The target is an ATPase from Bacteroidota.

Target sequence: MKRAVYITGAESTGKSTLTHGLAAHYGAPAVDEFARTYLETLKGPYTYQDLLIIAEGQLEAIRTHRNDELVFYDTDLINIKVWFEEVYKKCPDWLKAAVRLYGHGSYLVCQPDIPWVSDPQRENPERREYLNERYESELDRAGFAWYRVSGTGPDRLASAVRIVDRLLKTDN

Starting minibinder: DIFARYWQSIGRRRNLSQRERLAVFIELLRELVDELGLDDSDAEELSRIEAEYERGNDDRALFAFWRLLTKVEDAAEARRRARQ

Co-folded model of the target and the binder:
């Protein structure tokens, strides 16, 4: 059975490190956050059009790996939906529909247990707990399974591995 | 890879509207359908997407675009596997 595992959470919660650690542990693909690479190319603040491009790129990455037996994603479509709503107070209908069609899988929500690292393209550093509550609420609304991942360094990876091992054991 | 061709086509321009980018996606999908030699039902679905676009229903057209692209790619992969 195909298994998509999304690593989500607010900025500076260690999503990228955990994504790659899990991918290495299982010998599976790690799919990087499209927004990270895209935002690094910008000379100034991002716009609504940039966020649309980010959503398109992330959806394409998910579609590309839809038939992989096991794949780990750094972020997810719900993260981008919340990004639209928090910054622009709206979200395109196509993206809402895409969450329903392409967002199935299991979600690991990284807790804000690591120090904040400033990033001029990432907003709301004081709101990590609020945003994680938003993600959890949206995951519940969508009916997607999710799990909190706490701790730092090797302990965090070990905790995530235990969760994923259990998911793989109960897979039909 | 349609996404790579998409980026080449628009030159990574940030100033294009969603509607302008959707026009590029639809054009590329038509090329892909032609290249893969897919059936009349795919061509009909593409025509419906183009009609929604012309009516200004951009969100509906864009979502239908992603659905058809996925269907077309999955059908092509299934044919490749069947030949082996």

All structures here are computed, so every effect on binding is a prediction, not a measurement.

## Variant 1

The binder swaps are Phe3Tyr, Phe25Tyr, Leu62Pro and Leu69Phe. Phe3 lies against target Phe34, Glu56, Gly57 and Glu60; the other three meet target Glu56, Trp94 and Arg63, respectively. Engagement with the target likely fades sharply. No reliable binding arrangement emerges, perhaps because proline disrupts helix 5, though no swap is isolated.

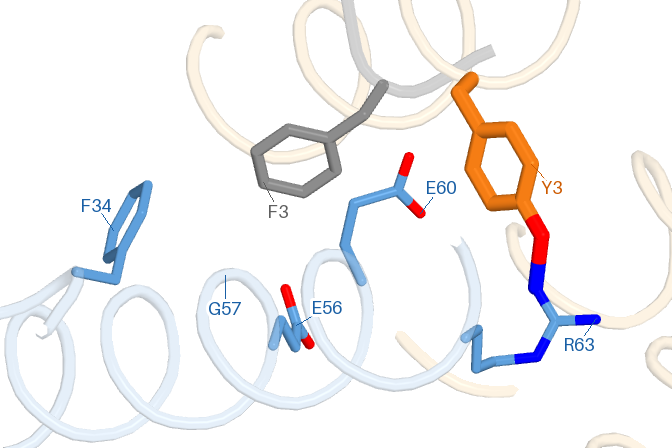
Phe3Tyr (old side chain gray, new orange) with target Phe34, Glu56, Gly57, Glu60 and Arg63 (blue). Dashes in these pictures mark polar contacts in a single prediction; some don't hold up in repeat predictions, and the text doesn't count them.

## Variant 2

Phe25Glu, Asp59Tyr and Arg67Ile replace residues touching target Glu56, Asp93 and Leu101, respectively. Following these swaps, the complex shows severely impaired predicted binding. The binder cannot be placed with confidence; repulsion between its Glu25 and target Glu56 may contribute.

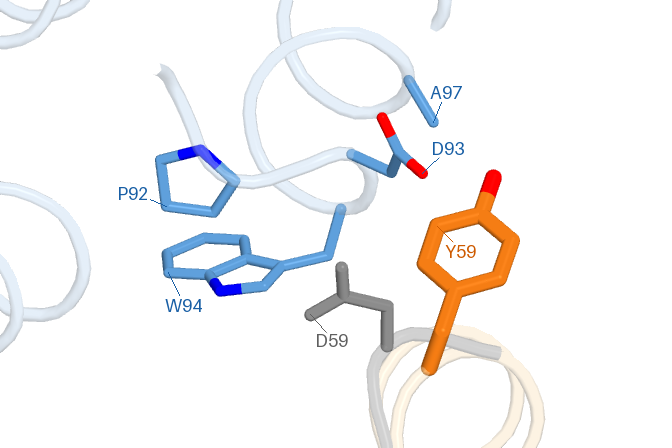
Asp59Tyr with target Pro92, Asp93, Trp94 and Ala97.

## Variant 3

Phe3Arg removes the helix 1 ring beside target Phe34, while Arg67Lys and Leu69Met alter the partners of target Leu101 and Arg63. The complex is predicted to bind less tightly than the running best, still the starting design. Lys67 and Met69 keep those contacts. Arg3 gains a salt bridge to target Glu60 and a hydrogen bond to Thr64, but lost packing and repulsion from target Arg63 and Arg66 may outweigh them.

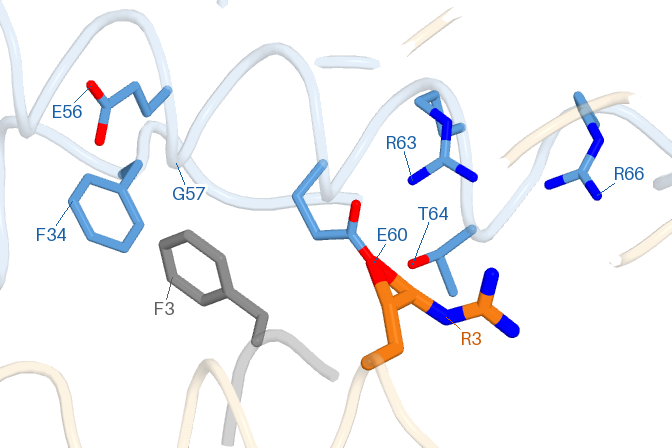
Phe3Arg with target Phe34, Glu60, Arg63, Thr64 and Arg66.

## Variant 4

Arg79Gln changes a helix 5 residue with no lasting target contact. Its computed effect on binding is favorable, making this the running best. Gln79 makes no lasting contact either, so the interface does not explain the gain.

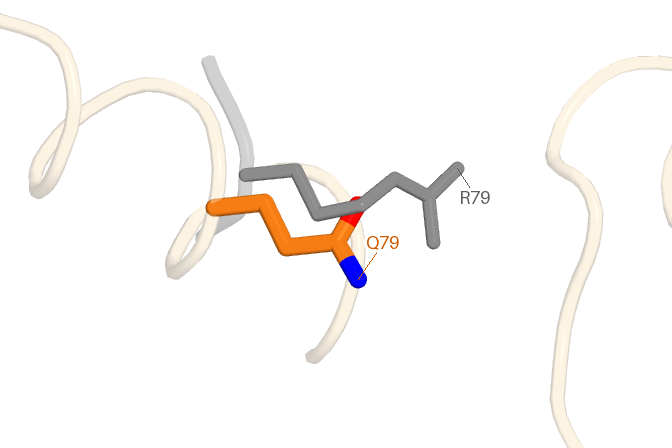
Arg79Gln, with no target residue near enough to draw.

## Variant 5

Arg13Leu (helix 2) joins Asp58Leu and Leu62Gln (helix 5). Of the old residues, only Leu62 consistently touches the target, at Trp94. Engagement likely intensifies, and all three swaps carry forward.

Gln62 stays against Trp94 and adds a hydrogen bond to target Glu56. Binder Leu13 and Ile10 now rest on target Ile53 and Tyr38, respectively, while Leu58 finds no steady partner. Both the added nonpolar packing and the amide–carboxylate pairing plausibly help.

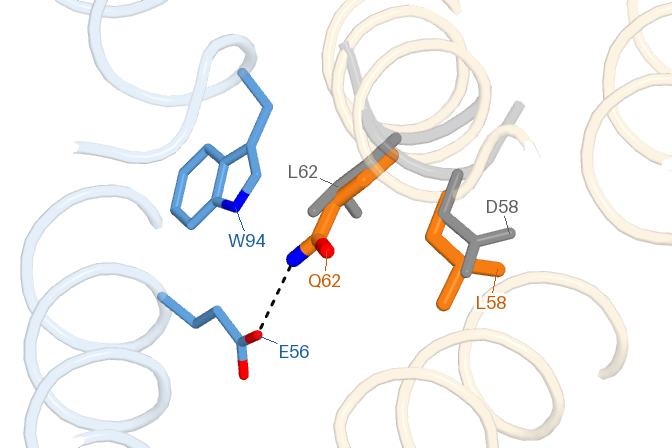
Leu62Gln and Asp58Leu with target Glu56 and Trp94.

## Variant 6

Phe3Tyr adds a hydroxyl to a ring that now only grazes target Glu60. Following the swap, the modelled complex shows impaired binding. Tyr3 also grazes Glu60, but binder Leu13 loses target Ile53, suggesting an indirect cost.

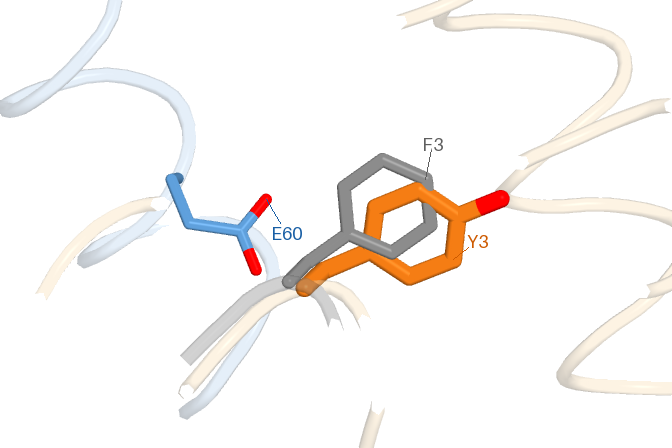
Phe3Tyr with target Glu60.

## Variant 7

Leu69Asn replaces the helix 5 leucine resting on target Arg63. The complex is expected to bind far less tightly than the running best. Asn69 hardly reaches that arginine, whose hydrocarbon stem probably suits leucine better than a short, polar amide.

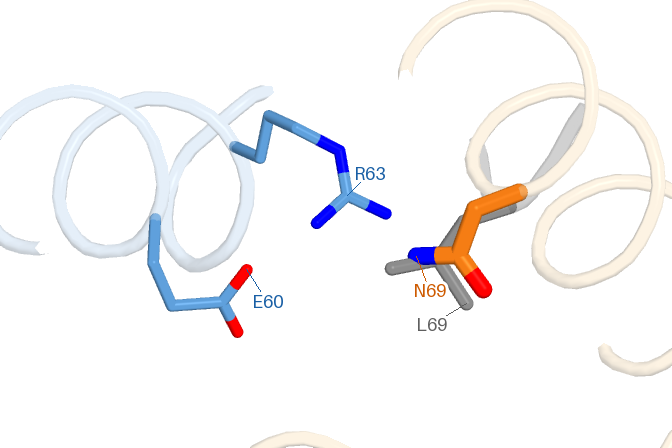
Leu69Asn with target Glu60 and Arg63.

## Variant 8

Phe3Tyr returns with Phe63Gly and Leu69Val. Phe3 skims target Glu60, Phe63 covers target Trp94, Ala97 and Leu101, and Leu69 meets target Arg63. The predicted effect on binding is roughly neutral, and the running best stands.

Tyr3 and Val69 keep their partners, Gly63 gives up most of the packing, and binder Asp59 leaves target Asp93. A new hydrogen bond from binder Gln62 to target Trp94 may compensate, but the contacts do not fully explain this tolerance.

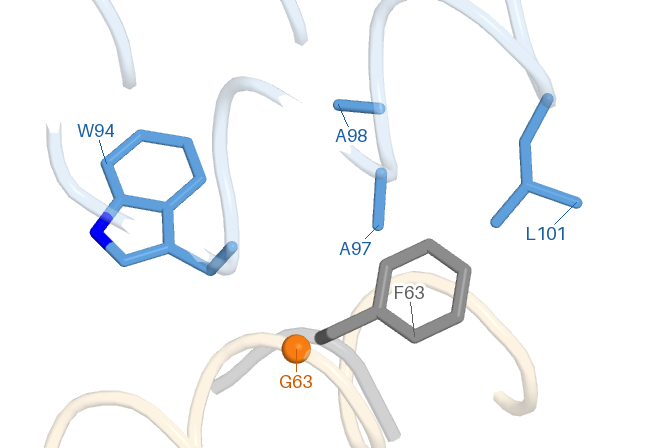
Phe63Gly with target Trp94, Ala97, Ala98 and Leu101.

## Variant 9

Leu16Met changes a loop residue whose backbone hydrogen-bonds to target Gln49. Engagement likely remains steady, and the swap is not kept. Met16 only brushes Gln49 and binder Trp7 leaves target Glu60, losses perhaps balanced by a hydrogen bond from binder Tyr6 to target Glu56.

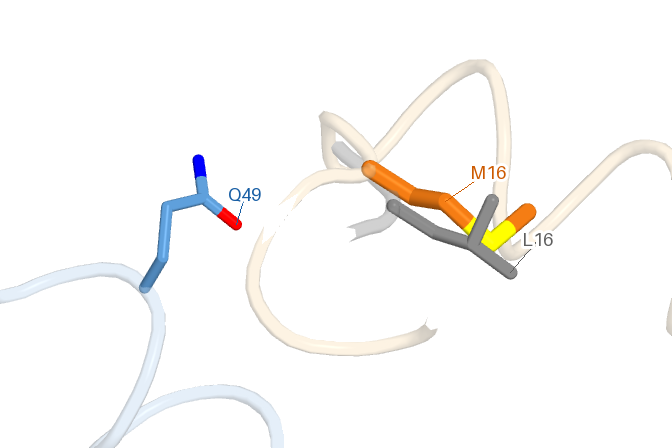
Leu16Met with target Gln49.

## Variant 10

Arg14Phe, Gln62Lys, Phe63Ala and Leu69Phe come together. Arg14, in helix 2, touches target Leu42 and pairs with Asp50; the others contact target residues including Glu56, Trp94 and Arg63. Following these swaps, predicted binding is greatly impaired. No dependable complex emerges, possibly because a salt bridge and aromatic packing are removed at once.

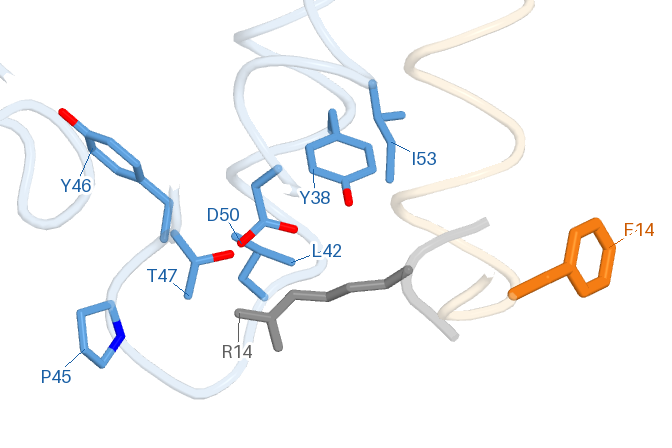
Arg14Phe, overlaid on the earlier design's pose, with target Tyr38, Leu42, Asp50 and Ile53.

## Variant 11

The swaps are Leu16Thr, Phe63Trp, Trp66Tyr and Thr70Gln. Leu16 bonds to target Gln49, and Phe63 covers the target's Trp94 patch. Trp66 spans target Glu56, Leu59, Glu60, Arg63 and Trp94, while Thr70 hydrogen-bonds to target Arg63 and Tyr102. The complex is predicted to bind more tightly than the running best, so all four are kept.

Trp63 sits on target Trp94 and Ala97. Tyr66 rests on target Leu59 and Trp94, retaining its backbone hydrogen bond to Tyr102. Gln70 hydrogen-bonds to the backbone of target Leu101. Thr16 makes only glancing contacts, and binder Arg14 loses its salt bridge. A better fit along helix 5 may explain the gain, but no single swap can be credited.

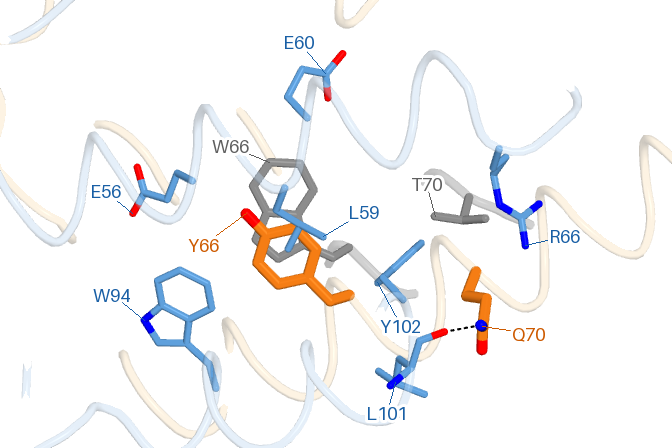
Trp66Tyr and Thr70Gln with target Leu59, Trp94, Leu101 and Tyr102.

## Variant 12

Phe3Tyr and Leu69Val alter two residues now against target Arg63, and Phe25Met removes the helix 3 ring on target Glu56. The computed effect on binding is strongly detrimental. Tyr3 adds contact with target Glu60, but Met25 disengages, Val69 scarcely reaches Arg63, and binder Gln70 loses target Leu101. These losses probably add up.

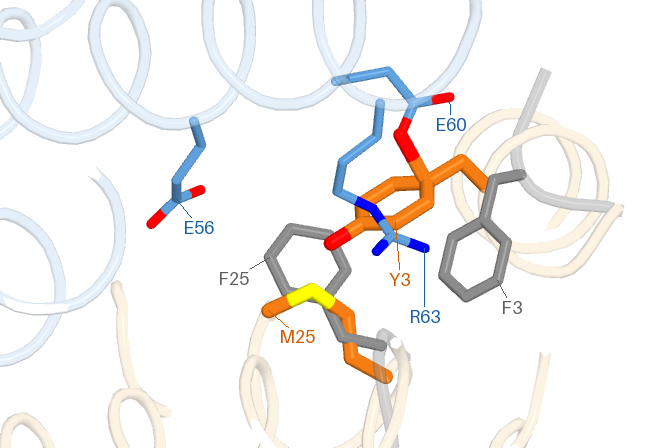
Phe3Tyr and Phe25Met with target Glu56, Glu60 and Arg63.

## Variant 13

Gly11His, at a helix 2 position without steady contact, accompanies Gln62Leu, Tyr66Val and Leu69Val, at positions touching target Glu56, Leu59, Arg63, Trp94 and Tyr102. Engagement likely falls steeply. The binder's placement becomes uncertain; losing the Gln62 amide while shrinking two packing residues is a plausible cause.

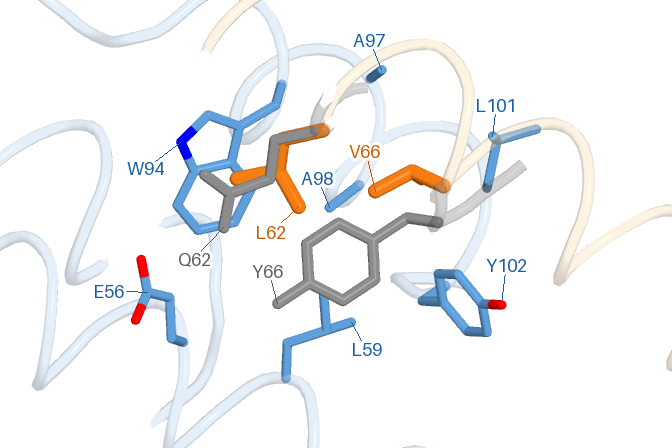
Tyr66Val and Gln62Leu with target Glu56, Leu59, Trp94 and Tyr102.

## Variant 14

Ile2Leu changes a helix 1 residue with no regular target partner. Following the swap, modelled binding is essentially unchanged, and Ile2 stays. Leu2 also lacks a partner, which probably makes this conservative exchange harmless.

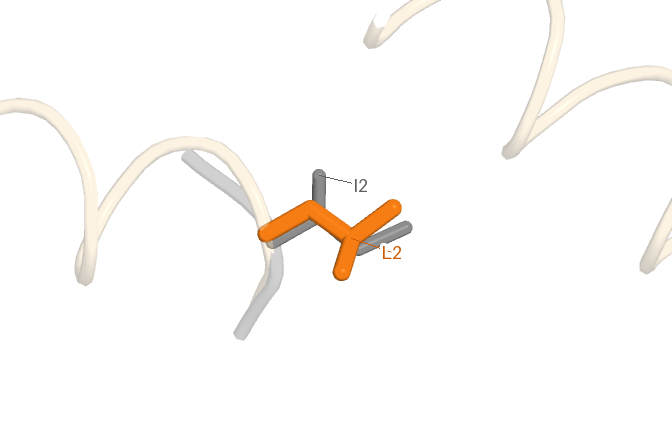
Ile2Leu, with no target residue near enough to draw.

## Variant 15

Phe3Trp enlarges the ring on target Arg63. Ile10Val shortens the residue on target Phe34, Thr37 and Tyr38, and Leu13Val the one on target Ile53. The complex is expected to bind much less tightly than the running best. Trp3 shifts to target Glu60, Val13 keeps its contact, and Val10 merely skims Tyr38. Thinner helix 2 packing may contribute, as may the lost hydrogen bond between binder Tyr66 and target Tyr102.

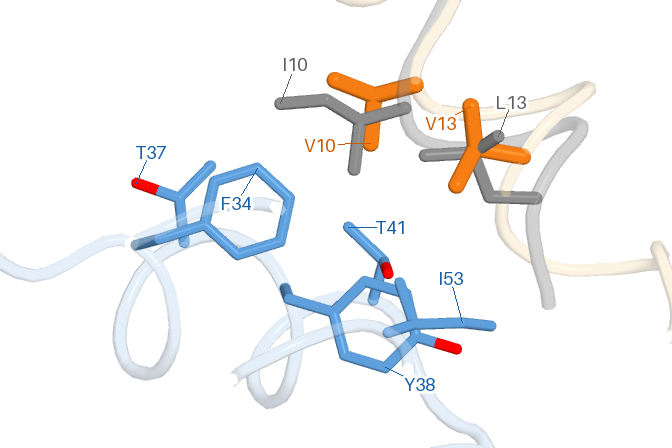
Ile10Val and Leu13Val with target Phe34, Thr37, Tyr38 and Ile53.

## Variant 16

The swaps are Leu13Met, Gln62His, Gln70Glu and Arg81Glu. Leu13 touches target Ile53, the glutamines hydrogen-bond to target Glu56 and Leu101, and Arg81 lies near target Lys2. The predicted effect on binding is very unfavorable. The like-charge pairing with Lys2 disappears, but so do both hydrogen bonds, and Met13 hardly touches Ile53. Charged glutamate cannot donate a hydrogen bond to a backbone carbonyl, which may explain part of the loss.

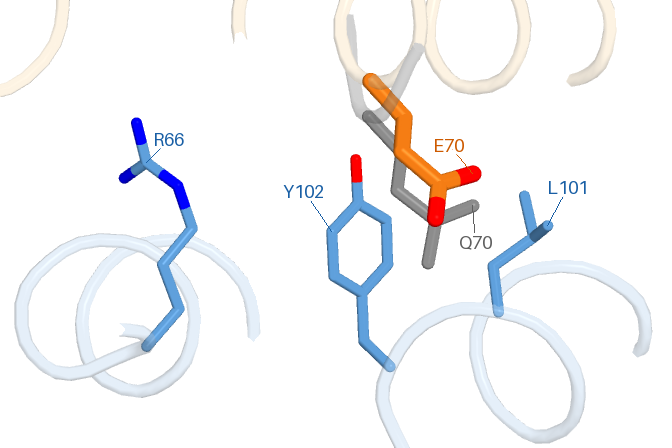
Gln70Glu with target Arg66, Leu101 and Tyr102.

## Variant 17

Leu69His puts a polar ring where leucine meets target Arg63. Engagement likely fades. His69 keeps that contact and even adds a hydrogen bond, and binder Trp63 gains packing, but binder Gln70 loses its hold on target Leu101. The gains apparently do not repay that loss.

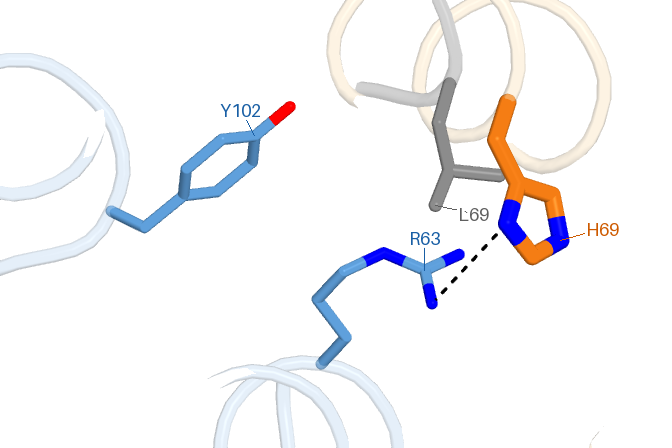
Leu69His with target Arg63 and Tyr102.

## Variant 18

Ala4Gly and Glu77Asp change residues brushing target Glu60 and Asn67, respectively, while Arg81Lys keeps a positive charge near target Lys2. Following these swaps, predicted binding is about the same, and none is kept. Asp77 hydrogen-bonds to Asn67 and takes over binder Asp74's salt bridge to target Arg66, probably an even trade.

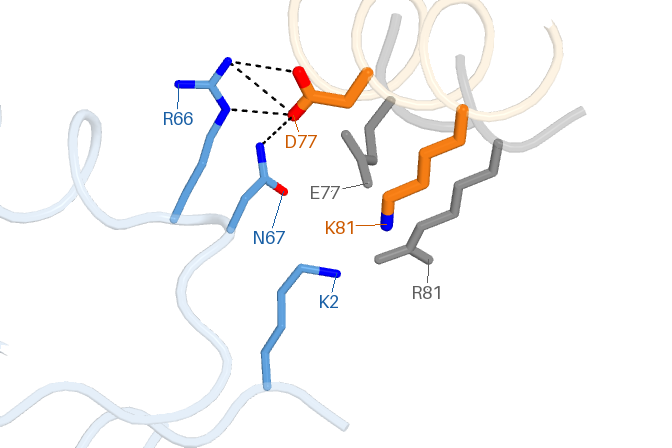
Glu77Asp and Arg81Lys with target Lys2, Arg66 and Asn67.

## What the predictions favor

Variant 11 is the overall best, with a confidently modelled interface and far better predicted binding than the start. It carries Arg13Leu, Leu16Thr, Asp58Leu, Leu62Gln, Phe63Trp, Trp66Tyr, Thr70Gln and Arg79Gln.

Final sequence: DIFARYWQSIGRLRNTSQRERLAVFIELLRELVDELGLDDSDAEELSRIEAEYERGNLDRAQWAFYRLLQKVEDAAEAQRRARQ

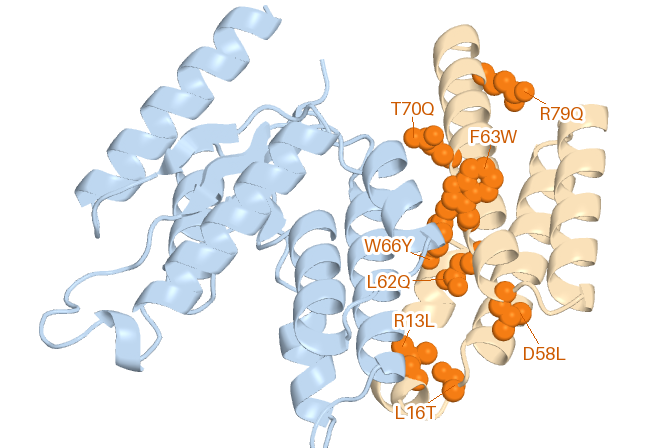
The final complex, with the target pale blue, the binder pale orange and changed side chains as orange spheres.

The predictions favor nonpolar packing from binder Ile10 and Leu13 onto target Tyr38 and Ile53, and aromatics at binder positions 63 and 66 around target Trp94, although one combination tolerates glycine at 63. They also favor neutral hydrogen-bond donors: binder Gln62 toward target Glu56, which binder Arg21 and Phe25 also contact, and Gln70 toward the target's Leu101 backbone. Acidic binder residues 73 and 74 complement target Arg63 and Arg66. These preferences are inferred from grouped swaps or retained contacts.

Single swaps give firmer support for leucine at 69 and phenylalanine at 3, both against target Arg63 in the final complex. The predictions discourage polar replacements at 69 and, more tentatively, proline within helix 5, a shorter side chain at 10, arginine at 3, and glutamate at 25 or 70.